# Reshaping a minibinder against a Bifidobacterium glycosyl transferase

The site on this Bifidobacterium group 1 glycosyl transferase poses a problem of mixed chemistry. Hydrophobic side chains lie among glutamates and exposed backbone groups, so a binder has to cover greasy surface without stranding the polar atoms next to it.

Target sequence: MSDHTLLIGNVGRFEPQKNQIHLLNIFSEIHKRCADSCLILIGQGSLEESLHRRVAELGLDRQVIFTGSIYRVEDYYAAMDMFVFPSLFEGLPVAPLEAQCSGLPVVMSKSCTDAVNINVKKNLIIDIQDSDEHIANKIYDWYQCVPKDRKSSVESSQFSMAKQIQSFEKIMEEPLE

Starting binder, 63 residues: MNYDKAIERMREWLDRVLTPDEPEIKNVFEQFVKAYKAGEDIPAKAALRILIVMARDLVKRRQ

Predicted complex (target, then binder):
């Protein structure tokens, strides 16, 4: 495992269908095995208070980042190391397709059907009926071996705080309007 | 290394450029600051990684 923080992402409305409560339980188990991991939840919805409450119950307030709804999520996939989409059911969901197009390793539930699974070599299919510990172990073990040829930021380097702040400050210099 | 001055410049910039209906980047910024002040390097770096993407997107929308 690299010294790099493992950033796991999910994009979608906070509704029972998208199953983010279950994702929090799975992440809690992953975090026990990978202390240098964080979860980013991009979205809004009816479960928002329940999700915050569950994060607090799990003691993960600092490891789970809530961004709210994001209009243009394409660039956010580049910041993630893995995308996890454990929906209870889907027709043809856009978010996991976008994640795959960015080259991101993607975990999907069985309910997300073969039509969504276009990058078979970089995807893991999970059964959300399995225990949270089993699912987390499967994800952790798979991630050690999944091809990461997308970008070396996952495997080879960790940006220092100083460099990241410099990057933000450079953005602040851009003209607006 | 002490980044307090840089962080205050970032806060001032965000306060200047954000409209009231754009709370998302400020919320992530405050999560970053909370982790940084607690000395929790791992979540601070993760939040900052996201902030950079959010800031780039903001500038792109305004150009």
């Amino acid at each position: 495992m690299s010294d790099h923080t493992l950033l796991i992402g999910n994009v979608g409305r906070f509704e029972p269908q998208k199953n983010q409560i279950h994702l929090l339980n799975i992440f809690s188990e992953i975090h026990k095995r990978c202390a240098d991991s964080c979860l980013i939840l991009i979205g809004q919805g009816s479960l928002e208070e329940s999700l915050h409450r569950r994060v607090a119950e799990l003691g993960l307030d600092r490891q789970v980042i809530f961004t709210g709804s994001i209009y243009r999520v394409e660039d956010y996939y580049a910041a993630m190391d893995m995308f996890v989409f454990p929906s209870l059911f889907e027709g043809l969901p856009v978010a996991p397709l976008e994640a795959q197009c960015s080259g991101l390793p993607v975990v999907m539930s069985k309910s997300c059907t073969d039509a969504v699974n276009i990058n078979v070599k970089k995807n893991l299919i999970i059964d959300i009926q399995d225990s949270d510990e089993h699912i987390a172990n499967k994800i952790y073990d798979w991630y050690q071996c999944v091809p990461k040829d997308r970008k070396s930021s996952v495997e080879s380097s960790q940006f220092s705080m100083a460099k990241q702040i410099q990057s933000f400050e450079k953005i602040m210099e851009e003209p607006l309007e | 290394m002490n980044y307090d001055k840089a962080i205050e410049r970032m806060r001032e910039w965000l306060d200047r450029v954000l409209t009231p209906d754009e709370p998302e980047i400020k919320n992530v910024f405050e999560q970053f600051v909370k982790a940084y002040k607690a000395g929790e390097d791992i979540p601070a770096k993760a939040a900052l990684r996201i902030l950079i993407v959010m800031a780039r997107d903001l500038v792109k929308r305004r150009q």

All structures and binding outcomes here are computational predictions, and none has been measured.

The starting binder has three helices. In the model, its helices 1 and 3 meet the target helix bearing M161, F168 and M172, while helices 2 and 3 also reach the target's R62 to Y76 stretch. Each trial is compared with the parent sequence, meaning the best design so far, and substitutions always refer to the binder.

## Trial 1: D57P

D57P is predicted to impair binding. The aspartate only grazes target R72, and the proline only grazes target D75, so direct contacts explain little. Proline lacks a backbone NH and probably disturbs helix 3. Elsewhere, binder W13 loses its hydrogen bond to the backbone of target M172.

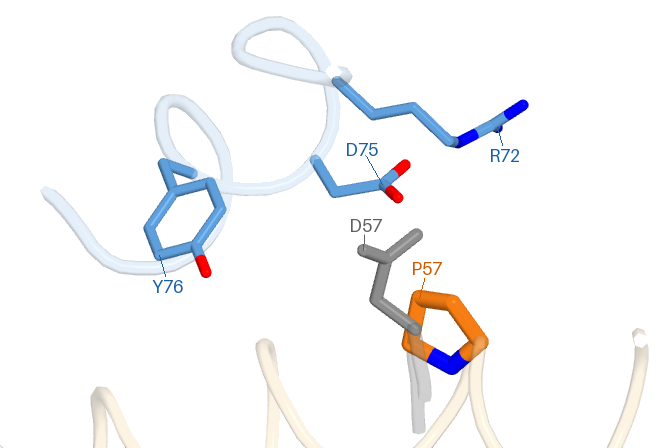
D57P near target R72, D75 and Y76, with the old side chain gray, the new one orange and target residues blue. In every panel, a dashed line is a polar contact in that particular model; only those that persist from model to model count as bonds in the text.

## Trial 2: A44F/K45R

With A44F/K45R, predicted affinity falls sharply. In the parent, K45 lies against target M161 and its backbone hydrogen-bonds to target Q164, while A44 just brushes M161. The variant docks differently, and neither new residue holds a steady contact. The phenyl ring may be too bulky here, but the two effects cannot be separated.

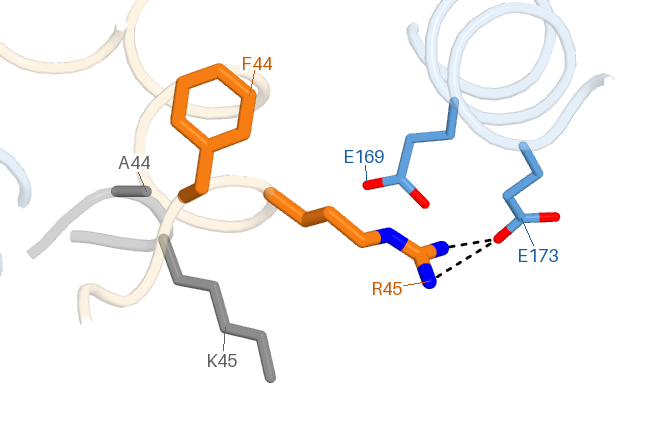
A44F/K45R near target E169 and E173, with the parent laid onto the variant's pose.

## Trial 3: A6V/P43F/L51V/A55E

A6V/P43F/L51V/A55E ranks far lower. No reliable binding mode emerges, so only the old contacts can guide us. Binder A6 skims target I165 and E169, P43 rests on target R62, and L51 and A55 both meet target F168. A55E is a plausible culprit, since it puts a charge where a methyl group fits against target F168 and I171.

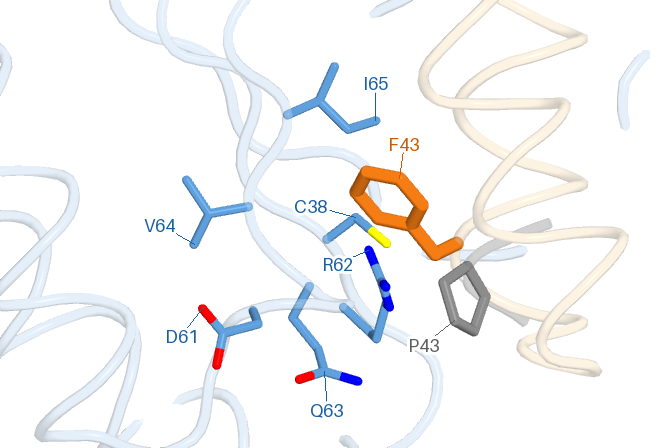
P43F beside target C38 and D61 through I65.

## Trial 4: Q31E/Q63R

Predicted affinity is lower for Q31E/Q63R. Both glutamines hydrogen-bond to target backbone, Q31 at F66 and Q63 at P175. In the variant, E31 has no lasting contact and R63 pairs with target E174. A salt bridge near the binder's end, probably well solvated, apparently does not repay the losses.

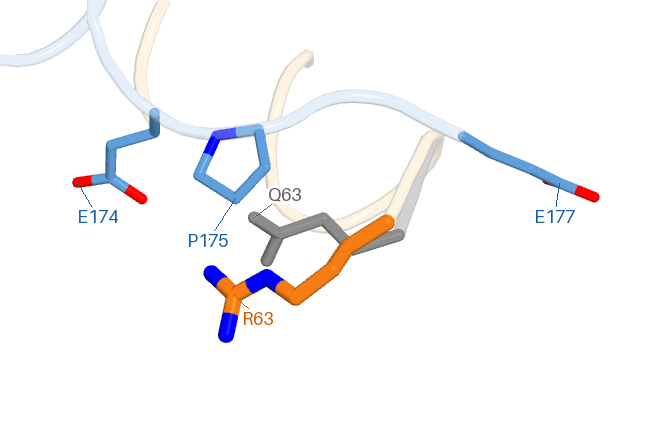
Q63R with target E174, P175 and E177.

## Trial 5: L14F/E40Y/L48F/R56E

L14F/E40Y/L48F/R56E is expected to be a weaker binder. Binder F48 extends from target Q164 to I165 and F168, while positions 14 and 56 keep their partners, target F168 and I171. Y40 still touches target R62 but cannot form the salt bridge. Binder I52 loses target F168, and hydrogen bonds from binder W13 and K45 disappear, so the added rings may crowd their neighbors.

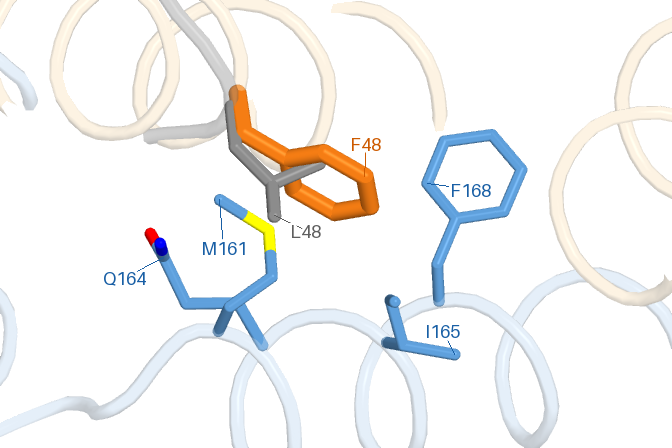
L48F among target M161, Q164, I165 and F168.

## Trial 6: A6R/P43Y/K45T/V53H

For A6R/P43Y/K45T/V53H, the predicted loss of affinity is large. Binder R6 gains a salt bridge to target E169, but binder R9 loses its own. Y43 moves from target R62 to V94. T45 gives up the lysine's hold on target M161 and Q164, and H53 trades packing on target D75 and Y76 for a glancing touch on A115. Helix 3 seems to lose its seat without finding a firm new one.

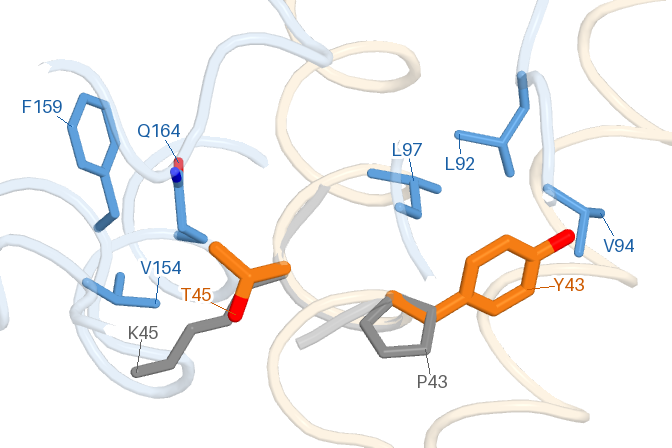
P43Y and K45T near target L92, V94, L97 and F159, with the parent laid onto the variant's pose.

## Trial 7: W13Y

W13Y leaves predicted affinity essentially unchanged. The tyrosine still covers target M172 but drops the tryptophan's contact with F168 and its hydrogen bond to the M172 backbone. That bond looks dispensable, so its loss alone is unlikely to explain trials 1 and 5. The parent keeps W13.

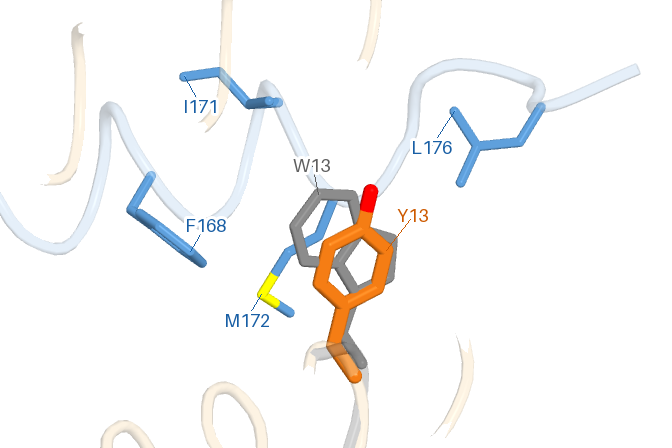
W13Y with target F168, I171, M172 and L176.

## Trial 8: Y3I/M10W/R49I/I52Y

Y3I/M10W/R49I/I52Y ranks lower. The pose shifts, and binder I49 meets target L97, F159 and Q164 in place of the arginine's polar partners T5, A79 and D81. W10 spreads further along the target helix and hydrogen-bonds to E169. However, I3 loses target M161 and A162, and Y52 loses target Q164 and F168. These losses may outweigh the new hydrophobic packing.

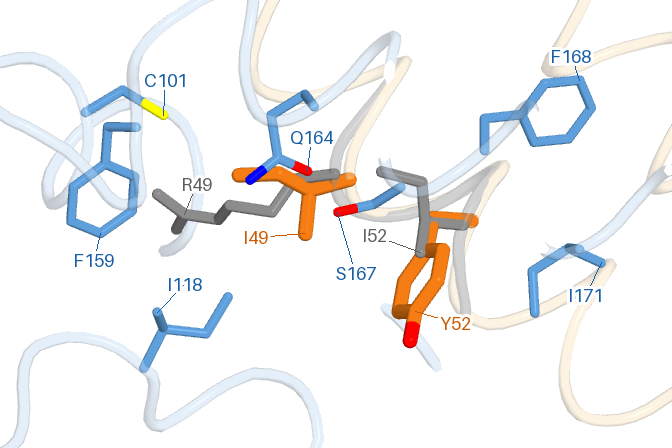
R49I and I52Y near target F159, Q164, S167 and I171, with the parent laid onto the variant's pose.

## Trial 9: E40T

E40T ranks about level with the parent and is not kept. Threonine in this binder loop still lies against target R62 but forms no salt bridge, which suggests that the ion pair contributes little.

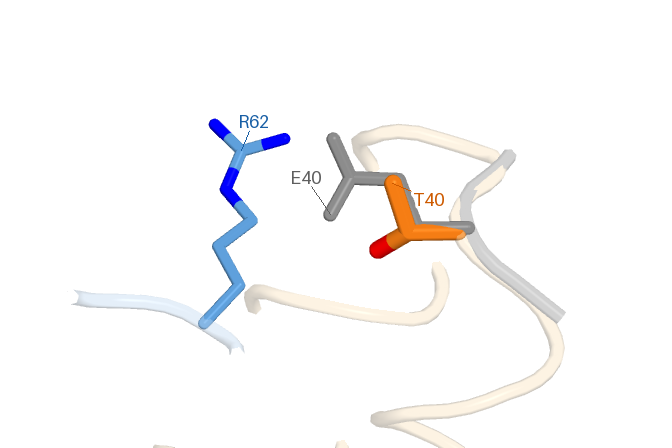
E40T beside target R62.

## Trial 10: Q31F/I42N

Predicted affinity holds steady with Q31F/I42N. Binder F31 exchanges the hydrogen bond to target F66 for packing on R62, V64 and I65. N42 keeps the isoleucine's partners, target T5 and D36, and adds hydrogen bonds to both, while binder I52 loses target F168. Gains and losses may cancel, and the starting design remains the parent.

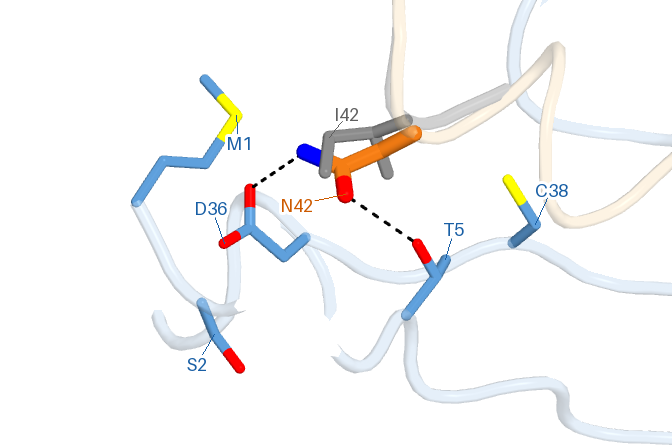
I42N near target T5, D36 and C38.

## Trial 11: P43R/R49L/I52N/R56E

P43R/R49L/I52N/R56E is predicted to improve binding and becomes the parent sequence. The pose shifts, and helix 2 releases target F66 and T67. Binder R43 leaves target R62 behind, forming a salt bridge with E98 and hydrogen bonds to the I70 and Y71 backbone. L49 abandons the arginine's polar network for target L97, I118, F159 and Q164. N52 stays against target F168 and adds hydrogen bonds to the Q164 and F168 backbone, which an isoleucine side chain cannot make. E56 still touches target I171.

Trial 8 reaches much the same patch from position 49 yet ranks lower, so hydrophobicity there is apparently not enough. The polar anchors on either side may matter, though no substitution is isolated.

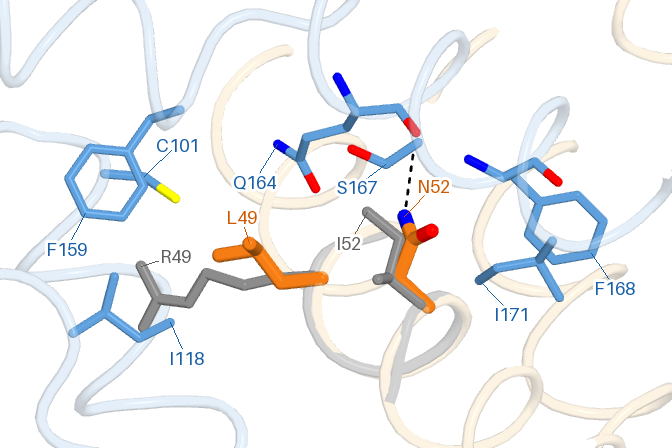
R49L and I52N near target I118, F159, Q164 and F168, with the parent laid onto the variant's pose.

## Trial 12: Y3W/F32L/I42D/A55E

Y3W/F32L/I42D/A55E is expected to be a much weaker binder. The prediction settles on no trustworthy pose. In the parent, Y3 and F32 both cover target M161, and I42 now sits against target E74, Y77, E98 and S102. An aspartate between those two glutamates would probably be repelled. A55E again puts charge against target F168 and I171, although it never appears alone.

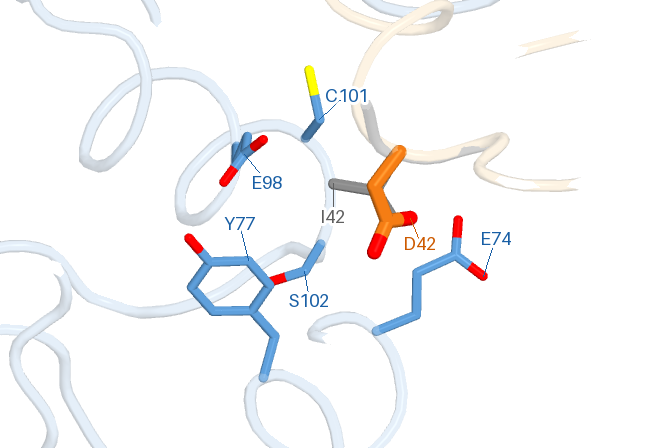
I42D among target E74, Y77, E98 and S102, with the variant laid onto the parent's pose.

## Trial 13: K45R/I50L

Predicted affinity rises with K45R/I50L, and both are carried forward. The lysine lies on target S160, with a backbone hydrogen bond to Q164. Arginine loses that bond but hydrogen-bonds to the backbone of target C101 and F159 and packs along C101, S160 and M161. Its several donors plausibly let it bridge the two segments. Binder L50 keeps target L97 and swaps V94 for L92.

K45R also appears in trial 2, with A44F and a different parent, so its value seems to depend on context.

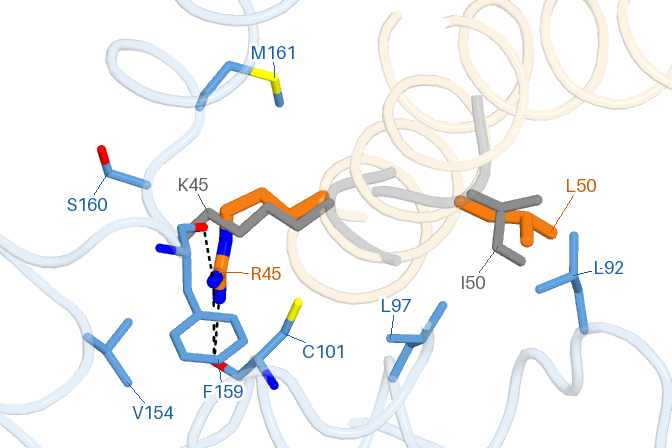
K45R/I50L with target L92, L97, C101, F159 and M161.

## Trial 14: I42Y/R43W/A44L/V59I

With I42Y/R43W/A44L/V59I, predicted affinity drops steeply. No dependable complex is modelled. Tryptophan cannot replace binder R43's salt bridge to target E98, and larger residues at 42 and 44 may crowd the start of helix 3 against target E74 and M161. V59I, beside target E174 and L176, is chemically milder, but its share is unknown.

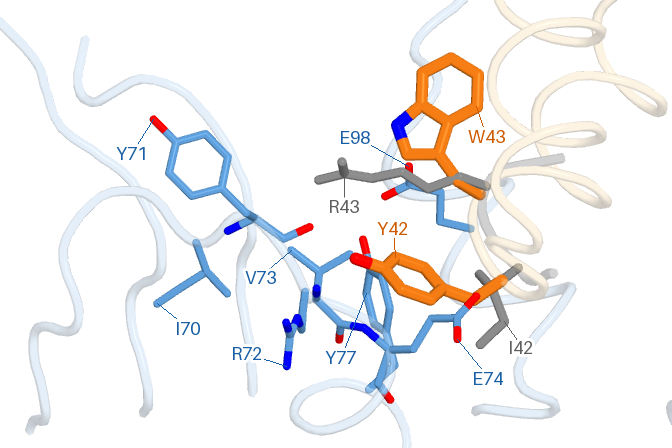
I42Y and R43W near target Y71, E74, Y77 and E98, with the variant laid onto the parent's pose.

## Trial 15: L51V/E56M

L51V/E56M makes no clear difference to predicted affinity and is not retained. Binder V51 still reaches target F168, and M56 rests on target I171, which the glutamate hardly touches. Both positions seem tolerant, making L51V a less likely cause of the outcome in trial 3.

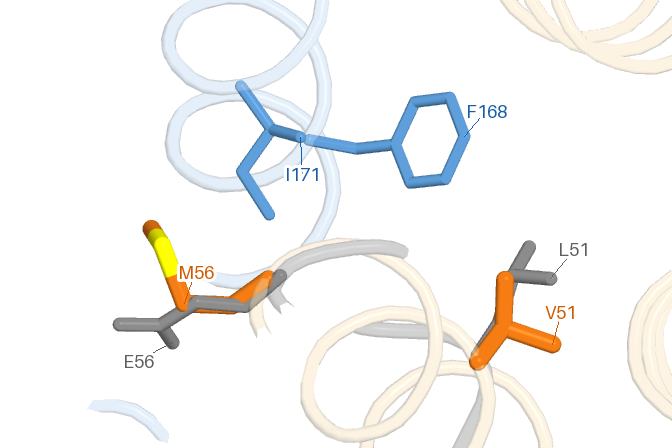
L51V/E56M against target F168 and I171.

## Trial 16: V53I

V53I ranks higher and is kept. Valine touches target L92, whereas isoleucine reaches both L92 and A115. The extra carbon probably fills a small hydrophobic gap, and here the gain belongs to a single substitution. Binder R43 also picks up contact with target V73.

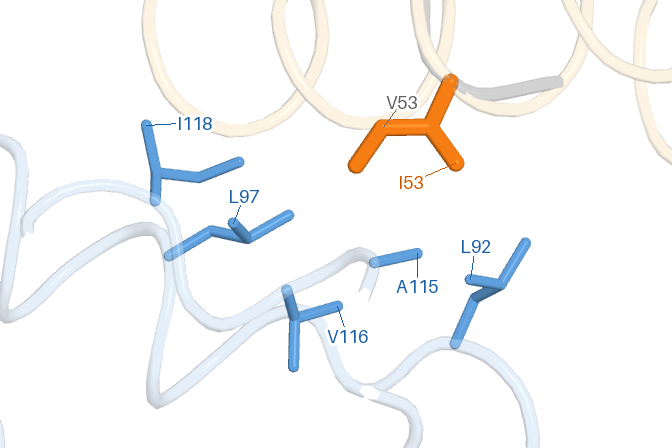
V53I among target L92, L97, A115, V116 and I118.

## The final design and what this target wants

The best design is P43R/K45R/R49L/I50L/I52N/V53I/R56E, which ranks far higher than the start and has a confidently predicted interface.

Final sequence: MNYDKAIERMREWLDRVLTPDEPEIKNVFEQFVKAYKAGEDIRARAALLLLNIMAEDLVKRRQ

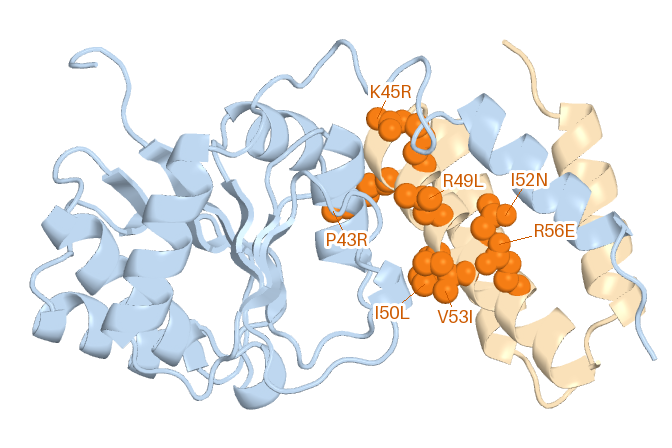
The final complex, with the target pale blue, the binder pale orange and side chains that differ from the start as orange spheres.

The predictions favor a binder whose helix 3 carries most of the interface. Aliphatic L49, L50 and I53 together cover target L92, L97, A115 and F159. Polar anchors flank them: binder R43 pairs with target E98, while R45 and N52 donate hydrogen bonds to target backbone. Binder M10, W13, L14, L51 and a small A55 surround target F168, and aromatic Y3 and F32 cover target M161. Binder positions 13, 51 and 56 appear to allow some variation.

The predictions argue against proline within helix 3. Less certainly, because these changes come in groups, they disfavor acids at binder positions 42 and 55, bulk at 44 and aromatics at 43. An added contact seems to help only when the neighboring packing and polar anchors can accommodate it.